Client: This site on a DUF960 domain-containing protein mixes greasy leucine, valine and methionine side chains with glutamines and charged residues. How should an antibody Fv cover the former while accommodating the latter?

The target is: MFEPNKLFYMTRAIAEELPVEHQQFIVQYILKHHQQLTDYLQIFEFYIEDDQQWFIQRQEEPERETTIFVELTTARPIERKVWIMDQVDHVMMLFPEDY

The starting design is: VH: QVQLQQSGPRLVRPSQTLSLTCAISGDSVTSDLVSWNWIRQSPSRGLEWLGYTAYFDRWYNDYAVSVKSRITVNPDTSRNQFTLQLNSVTPEDTALYYCARLDNLSSFDYWGQGTLVTVSS VL: QSALTQPASVSGSPGQSITISCTGTSSDVGGYYYVSWYQQHPDKAPKVLLYYNNKRPSGVSSRFSGSKSGNTASLTISGLQAEDQADYHCSSNIWFTNTVFGGGTKLTVL

Here is the predicted structure of the unmutated complex.
Amino acid sequence: MFEPNKLFYMTRAIAEELPVEHQQFIVQYILKHHQQLTDYLQIFEFYIEDDQQWFIQRQEEPERETTIFVELTTARPIERKVWIMDQVDHVMMLFPEDY
Amino acid sequence: QVQLQQSGPRLVRPSQTLSLTCAISGDSVTSDLVSWNWIRQSPSRGLEWLGYTAYFDRWYNDYAVSVKSRITVNPDTSRNQFTLQLNSVTPEDTALYYCARLDNLSSFDYWGQGTLVTVSS
Amino acid sequence: QSALTQPASVSGSPGQSITISCTGTSSDVGGYYYVSWYQQHPDKAPKVLLYYNNKRPSGVSSRFSGSKSGNTASLTISGLQAEDQADYHCSSNIWFTNTVFGGGTKLTVL
Repeated sequence: MFEPNKLFYMTRAIAEELPVEHQQFIVQYILKHHQQLTDYLQIFEFYIEDDQQWFIQRQEEPERETTIFVELTTARPIERKVWIMDQVDHVMMLFPEDY
Repeated sequence: QVQLQQSGPRLVRPSQTLSLTCAISGDSVTSDLVSWNWIRQSPSRGLEWLGYTAYFDRWYNDYAVSVKSRITVNPDTSRNQFTLQLNSVTPEDTALYYCARLDNLSSFDYWGQGTLVTVSS
Repeated sequence: QSALTQPASVSGSPGQSITISCTGTSSDVGGYYYVSWYQQHPDKAPKVLLYYNNKRPSGVSSRFSGSKSGNTASLTISGLQAEDQADYHCSSNIWFTNTVFGGGTKLTVL
């Protein structure tokens, strides 16, 4: 799942609303950890703690979660949930409301 | 500072294999979150991406559909370089060949100097 | 994969602004979402001007700006200078795949 050479797509909402730096952190995480990703749905919950950017990466089957500090250089911290889904022949980044 | 130095023959006969080498300095062919690419340029087709090799947890490759049956891109970690092999060339493979690094999923930020390869009898 | 469509040539006078378009489909410019722009002087390798649609690398003049709307990306060069005379290429890519280049645009400074 999430093999690095799959086609990648994003919704218009992601392209317009999610800062590129945040998108890049999601993609970097997927590329580094794809062998440990066993659910077609990966969830990235960006949150702010002490004026710093974090995300929780999680999947449901089997249930796992990892908390990561995000060192931003240009973007401001945000609070937003993002999905990335393996749809067999491609990977899609979207907001839950885009589903 | 990253530099890419190309080498290889400038004349190849039809049906033979085109082989080019790109030597890397200032970076490693196994560097994280980069890919090592071959791109060619001709007056009729402009810039054309051909393929890459990249190391994440293992080596990955992908190739343009137009050349996928004939192309191989290989890393060489001991020499810190990567190569292009294009089999069964025709005059339509005549082009200026570049190697390039795709940095951090963003852009081709370092390019080799280019190698003009002519395919003719 | 089809090349992205750019005008073959554009021209402008010093001090003017010009715009170069890069048009694809929903499966490349619209679907790939990241357009980069490269400047290429004669006998030189391309040099990145913009990435992620509108981001400038360090050392690239703020006279270069980019935008993307629907299936069309645009490079705008303001305050045109003689040294801007070059070929300009767009590309679209996500991850290490989906890379497509435009046909290139020759900019002439009159």

Consultant: Every structure and binding outcome here is computed rather than measured. HC and LC mark the binder's heavy and light chains, and residues without either label are the target's. Numbering is sequential along each chain.

Client: HC N104 hydrogen-bonds to Q28 and, through its backbone, to Q24. Is HC N104L a predicted improvement or a regression over the start?

Consultant: An improvement, and it carries forward. The leucine loses both bonds and only grazes L31, while HC L105 takes over the backbone bond to Q24. The benefit may come from the loop resettling.

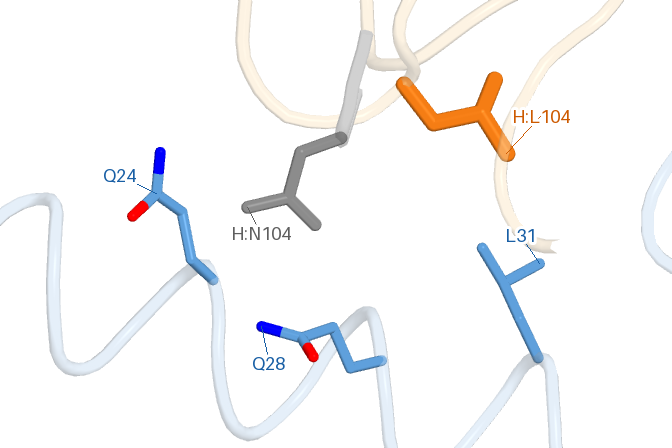
HC N104L beside Q24, Q28 and L31, with the old side chain gray, the new one orange and target residues blue. Each close-up shows one of several predicted models, with close polar atoms joined by dashes; a bond that most other predictions lack is treated as absent in the text.

Client: HC D57 hydrogen-bonds to H34 and Q35, and LC Y32 lies against M10, T11 and R12. Does HC D57Y + LC Y32L strengthen or weaken the complex?

Consultant: It is predicted to weaken it. The pose shifts, the new tyrosine meets H34 and Q35 without hydrogen bonds, and the leucine finds no lasting contact. Either loss could be responsible.

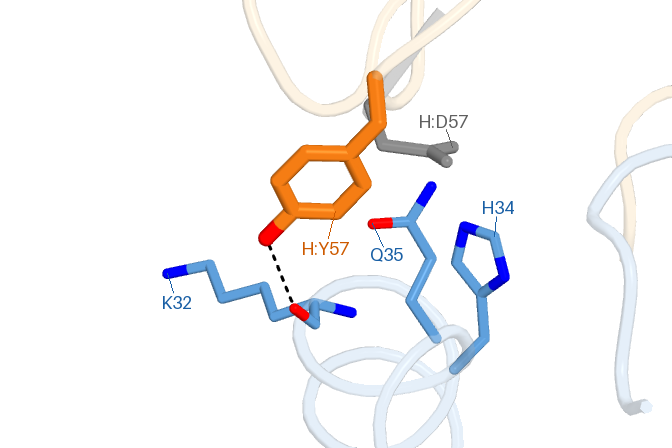
HC D57Y near K32, H34 and Q35.

Client: HC F56 touches P4 and L31, and LC Y33 touches Y9. Would HC F56Y + LC Y33G likely compromise the binder's hold?

Consultant: Yes, the predicted loss is large. The tyrosine keeps only P4, and the glycine gives up Y9. Glycine may also loosen its loop, but the two effects cannot be separated.

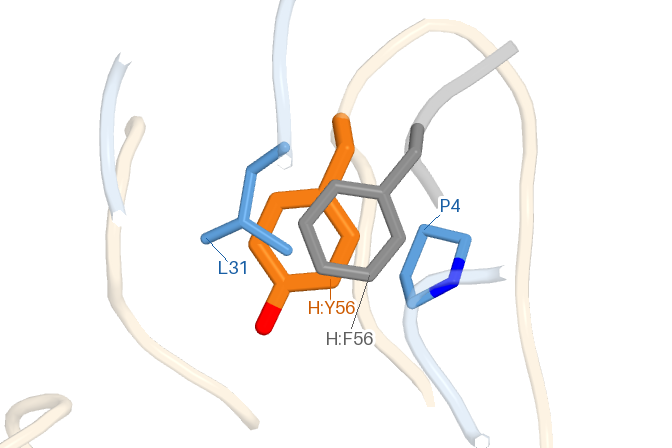
HC F56Y with P4 and L31.

Client: HC L105 rests against Q24 and Q28, with a backbone bond to Q24, while HC S106 has no stable contact. Is HC L105K + HC S106P an improvement or a regression?

Consultant: A predicted regression. The pose moves and both new residues merely brush Q24. Lost leucine packing or a backbone constrained by proline could explain it.

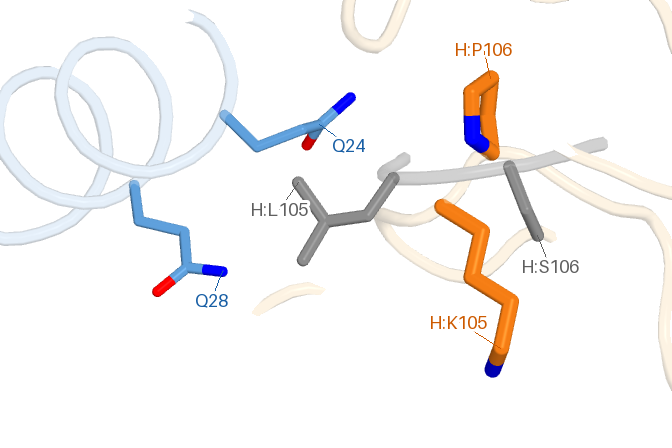
HC L105K + HC S106P near Q24 and Q28.

Client: Does HC S106L alone, replacing that uninvolved serine, strengthen or weaken the complex?

Consultant: It weakens the modelled complex. Leucine makes no steady contact either, so the contacts do not explain the result.

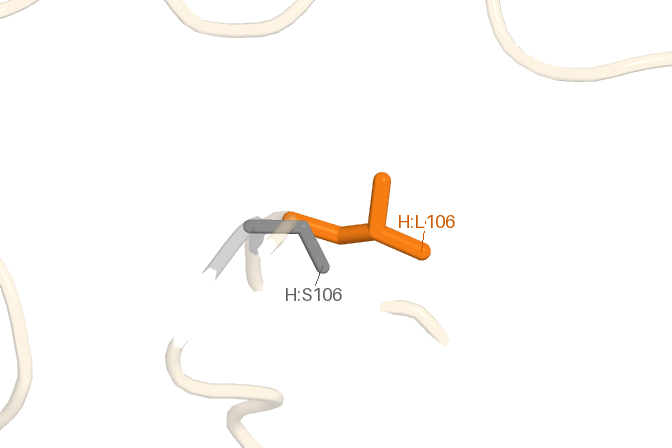
HC S106L, with no target residue close enough to draw.

Client: Would HC D57G, removing the side chain bonded to H34 and Q35, compromise the hold?

Consultant: Unlikely; the hold is predicted to tighten, and this edit joins HC N104L in the best design so far. Glycine only skims Q35, while HC Y60 gains contact with E3. Perhaps a freer backbone, or not having to strip water from a carboxylate, outweighs those bonds.

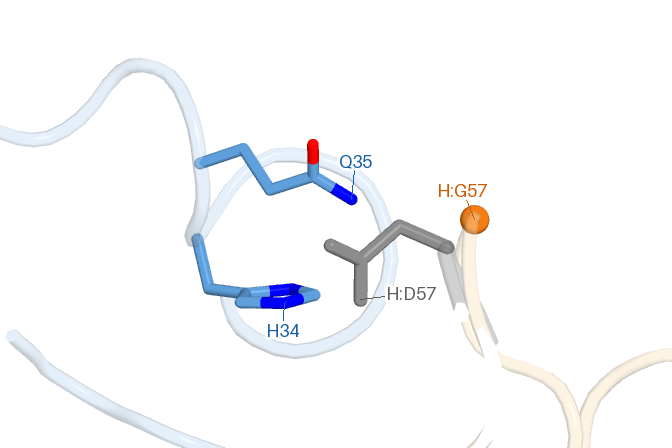
HC D57G beside H34 and Q35.

Client: LC Y33 now has no steady contact, while LC Y52 covers V20 and hydrogen-bonds to Q24. Is LC Y33V + LC Y52A an improvement or a regression?

Consultant: A large predicted regression. Neither new residue engages the target. Uncovering V20 and Q24 is a plausible cause, though the valine may contribute.

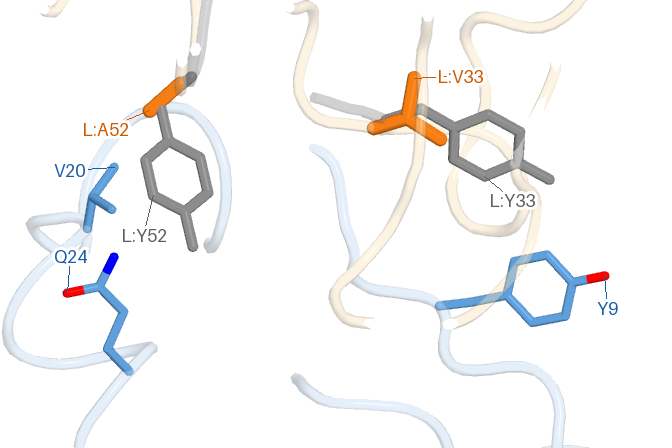
LC Y33V + LC Y52A with Y9, V20 and Q24.

Client: LC F96 sits against L31. Does LC F96L strengthen or weaken the complex?

Consultant: Neither, by prediction, so phenylalanine stays. Leucine contacts P4 instead, apparently trading one nonpolar contact for a comparable one.

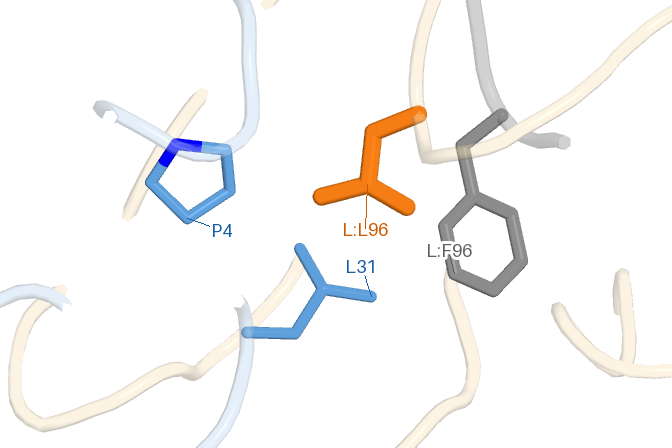
LC F96L near P4 and L31.

Client: HC Y52 lightly touches P4 and N5. Would HC Y52M compromise the hold?

Consultant: Unlikely; the expected hold is about the same, and the edit is not kept. Methionine just reaches N5, so little direct contact seems to be at stake.

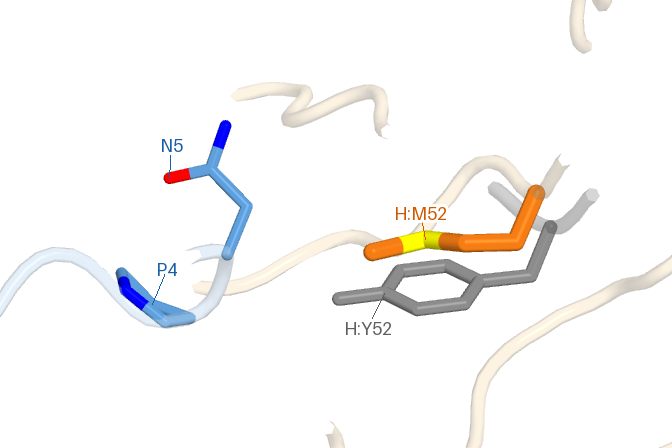
HC Y52M beside P4 and N5.

Client: HC F56 still meets P4 and L31. Is HC F56P an improvement or a regression?

Consultant: A predicted regression. Proline touches both residues too, but HC N61 loses its backbone bond to N5. Proline's rigid ring may distort this CDR-H2 loop.

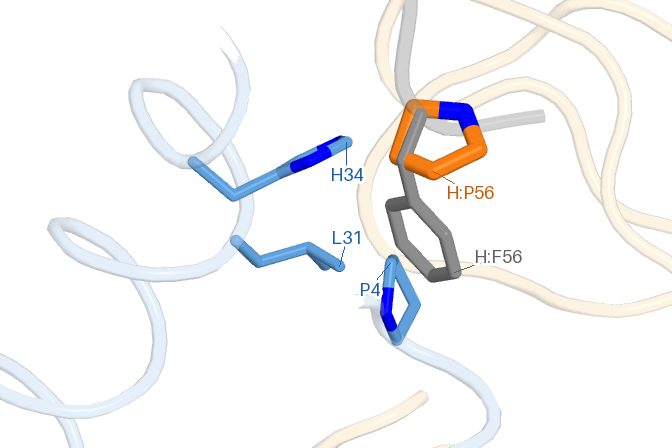
HC F56P with P4, L31 and H34.

Client: LC Y34 lies on M10 and V20 and hydrogen-bonds to Q23. Does LC Y34E strengthen or weaken the complex?

Consultant: It greatly weakens the modelled complex. Glutamate makes only glancing contact with M10 and Q23. Tyrosine offers a ring for the greasy surface and a hydroxyl for the amide, whereas a charge probably suits this patch poorly.

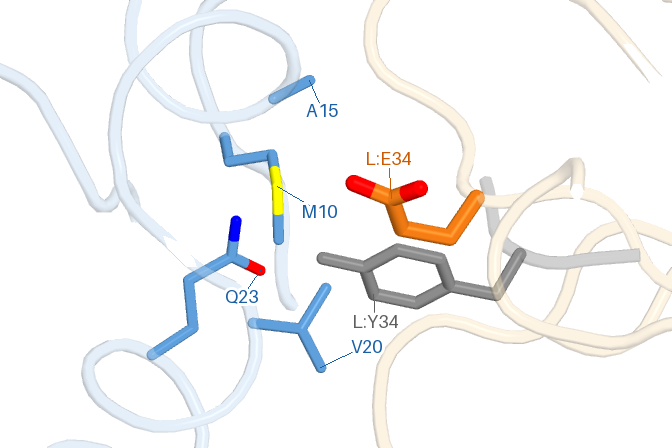
LC Y34E among M10, A15, V20 and Q23.

Client: HC Y60 contacts E3, P4 and N5 and hydrogen-bonds to H34, while LC V29 has no regular partner. Would HC Y60N + LC V29Y compromise the hold?

Consultant: Unlikely; the predicted hold is similar, and neither edit is kept. In a shifted pose, the asparagine retains only P4, while the new tyrosine meets Y9 and H90 and hydrogen-bonds to D89. A gain on one chain may offset a loss on the other.

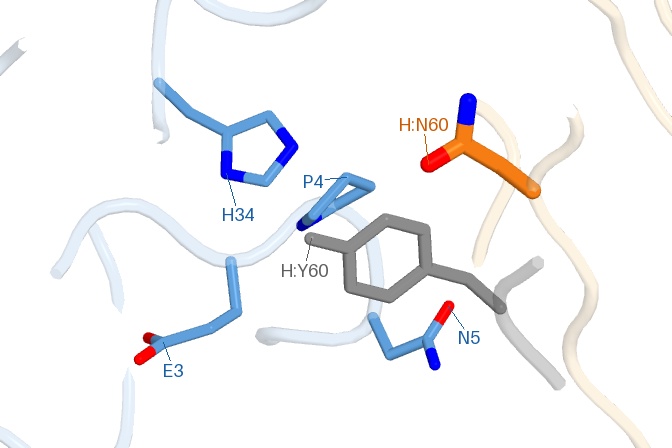
HC Y60N near E3, P4, N5 and H34.

Client: HC F56 contacts P4 and L31, and HC R58 grazes Q35. Is HC F56L + HC R58D an improvement or a regression?

Consultant: A predicted improvement, and both enter the best design so far. Leucine keeps P4 and makes a backbone bond to H34, aspartate still only grazes Q35, and HC D32 gains a salt bridge with K32. The loops may seat better against the helix, but neither edit can take sole credit.

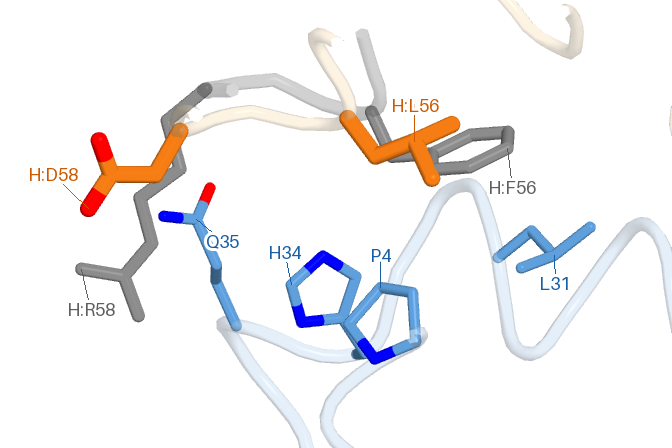
HC F56L + HC R58D with P4, L31, H34 and Q35.

Client: HC Y60 now rests against E3, P4 and H34. Does HC Y60R strengthen or weaken the complex?

Consultant: It is predicted to weaken it greatly. No reliable pose emerges, so there are no new contacts to describe. Arginine might pair with E3 in principle, but a long, charged chain may be a poor substitute for the ring.

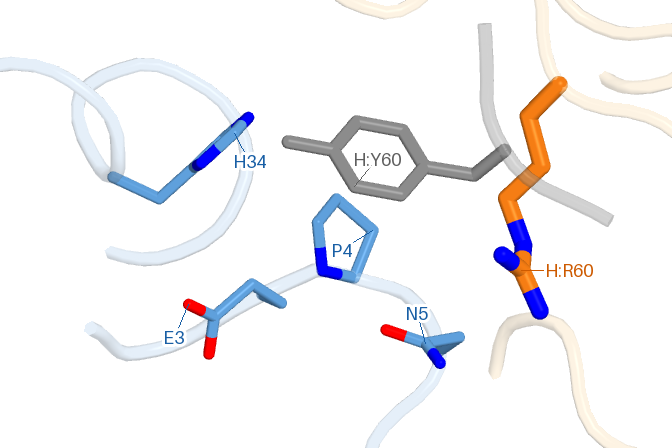
HC Y60R with E3, P4, N5 and H34.

Client: LC Y52 lies against V20 and Q24. Would LC Y52M compromise the hold?

Consultant: Yes, severely, according to the prediction. Methionine touches the same residues, although contacts elsewhere slip, including LC Y34 with M10. Together with the earlier alanine variant, this suggests that tyrosine's shape or hydroxyl matters here.

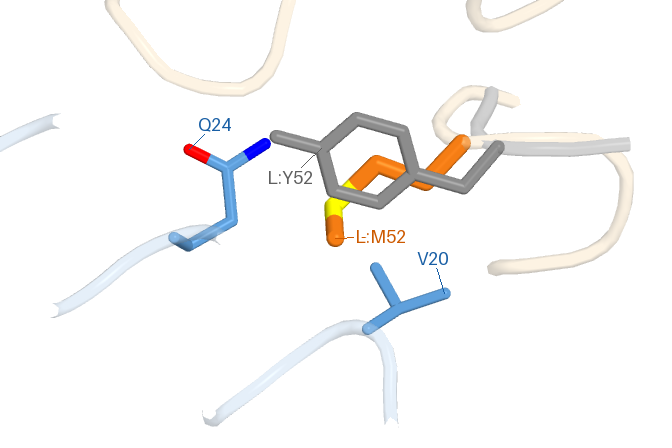
LC Y52M beside V20 and Q24.

Client: On the other chain, HC Y52 still only brushes P4 and N5. Is HC Y52L an improvement or a regression?

Consultant: A large predicted regression. Leucine loses those light contacts, and HC Y60 loses E3, which hardly explains so large a drop. Since methionine is tolerated in an earlier design, branched leucine may fit poorly among its binder neighbours.

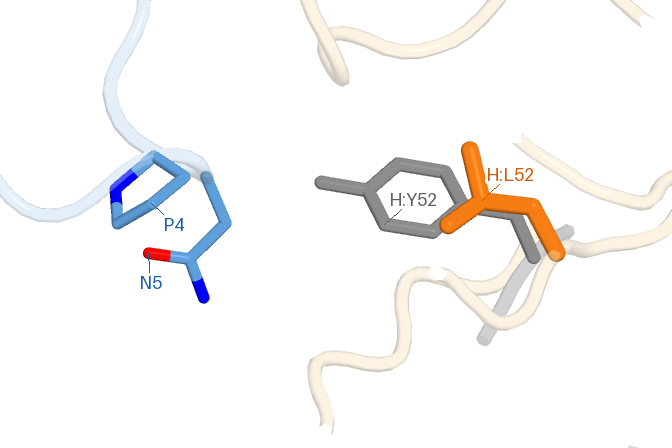
HC Y52L near P4 and N5.

Client: Which design is best overall?

Consultant: The one with HC F56L + HC D57G + HC R58D + HC N104L. It is predicted to bind far better than the start, with a confidently modelled interface.

Its sequence is: VH: QVQLQQSGPRLVRPSQTLSLTCAISGDSVTSDLVSWNWIRQSPSRGLEWLGYTAYLGDWYNDYAVSVKSRITVNPDTSRNQFTLQLNSVTPEDTALYYCARLDLLSSFDYWGQGTLVTVSS VL: QSALTQPASVSGSPGQSITISCTGTSSDVGGYYYVSWYQQHPDKAPKVLLYYNNKRPSGVSSRFSGSKSGNTASLTISGLQAEDQADYHCSSNIWFTNTVFGGGTKLTVL

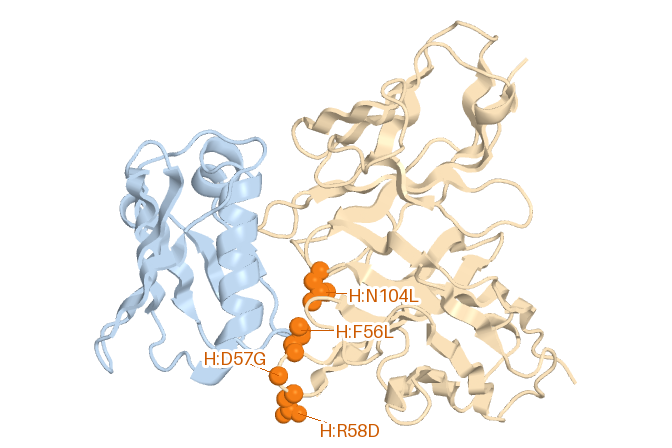
The final complex, with the target pale blue, the binder pale orange and side chains that differ from the start as orange spheres.

Client: So what does this target want from a binder?

Consultant: The predictions favor tyrosines where greasy and polar surfaces meet: LC Y34 on M10, V20 and Q23, LC Y52 on V20 and Q24, and HC Y60 on E3, P4 and H34. LC Y32, LC I94 and LC W95 add packing around F8 and M10, while HC L33 covers L31 and HC D32 pairs with K32, though none of these is edited alone. LC position 96 accepts phenylalanine or leucine.

Along the helix, they favor leucines at HC 104 and 105, glycine at HC 57, and the pairing of leucine at HC 56 with aspartate at HC 58. Some side-chain hydrogen bonds therefore appear dispensable. They disfavor glutamate at LC 34, arginine at HC 60, proline at HC 56 and loss of the ring at LC 52. Both variants replacing LC Y33 also fare badly, though each has a second edit. Leucine at HC 52 or HC 106 is disfavored too, so a position with little target contact is not necessarily free to change.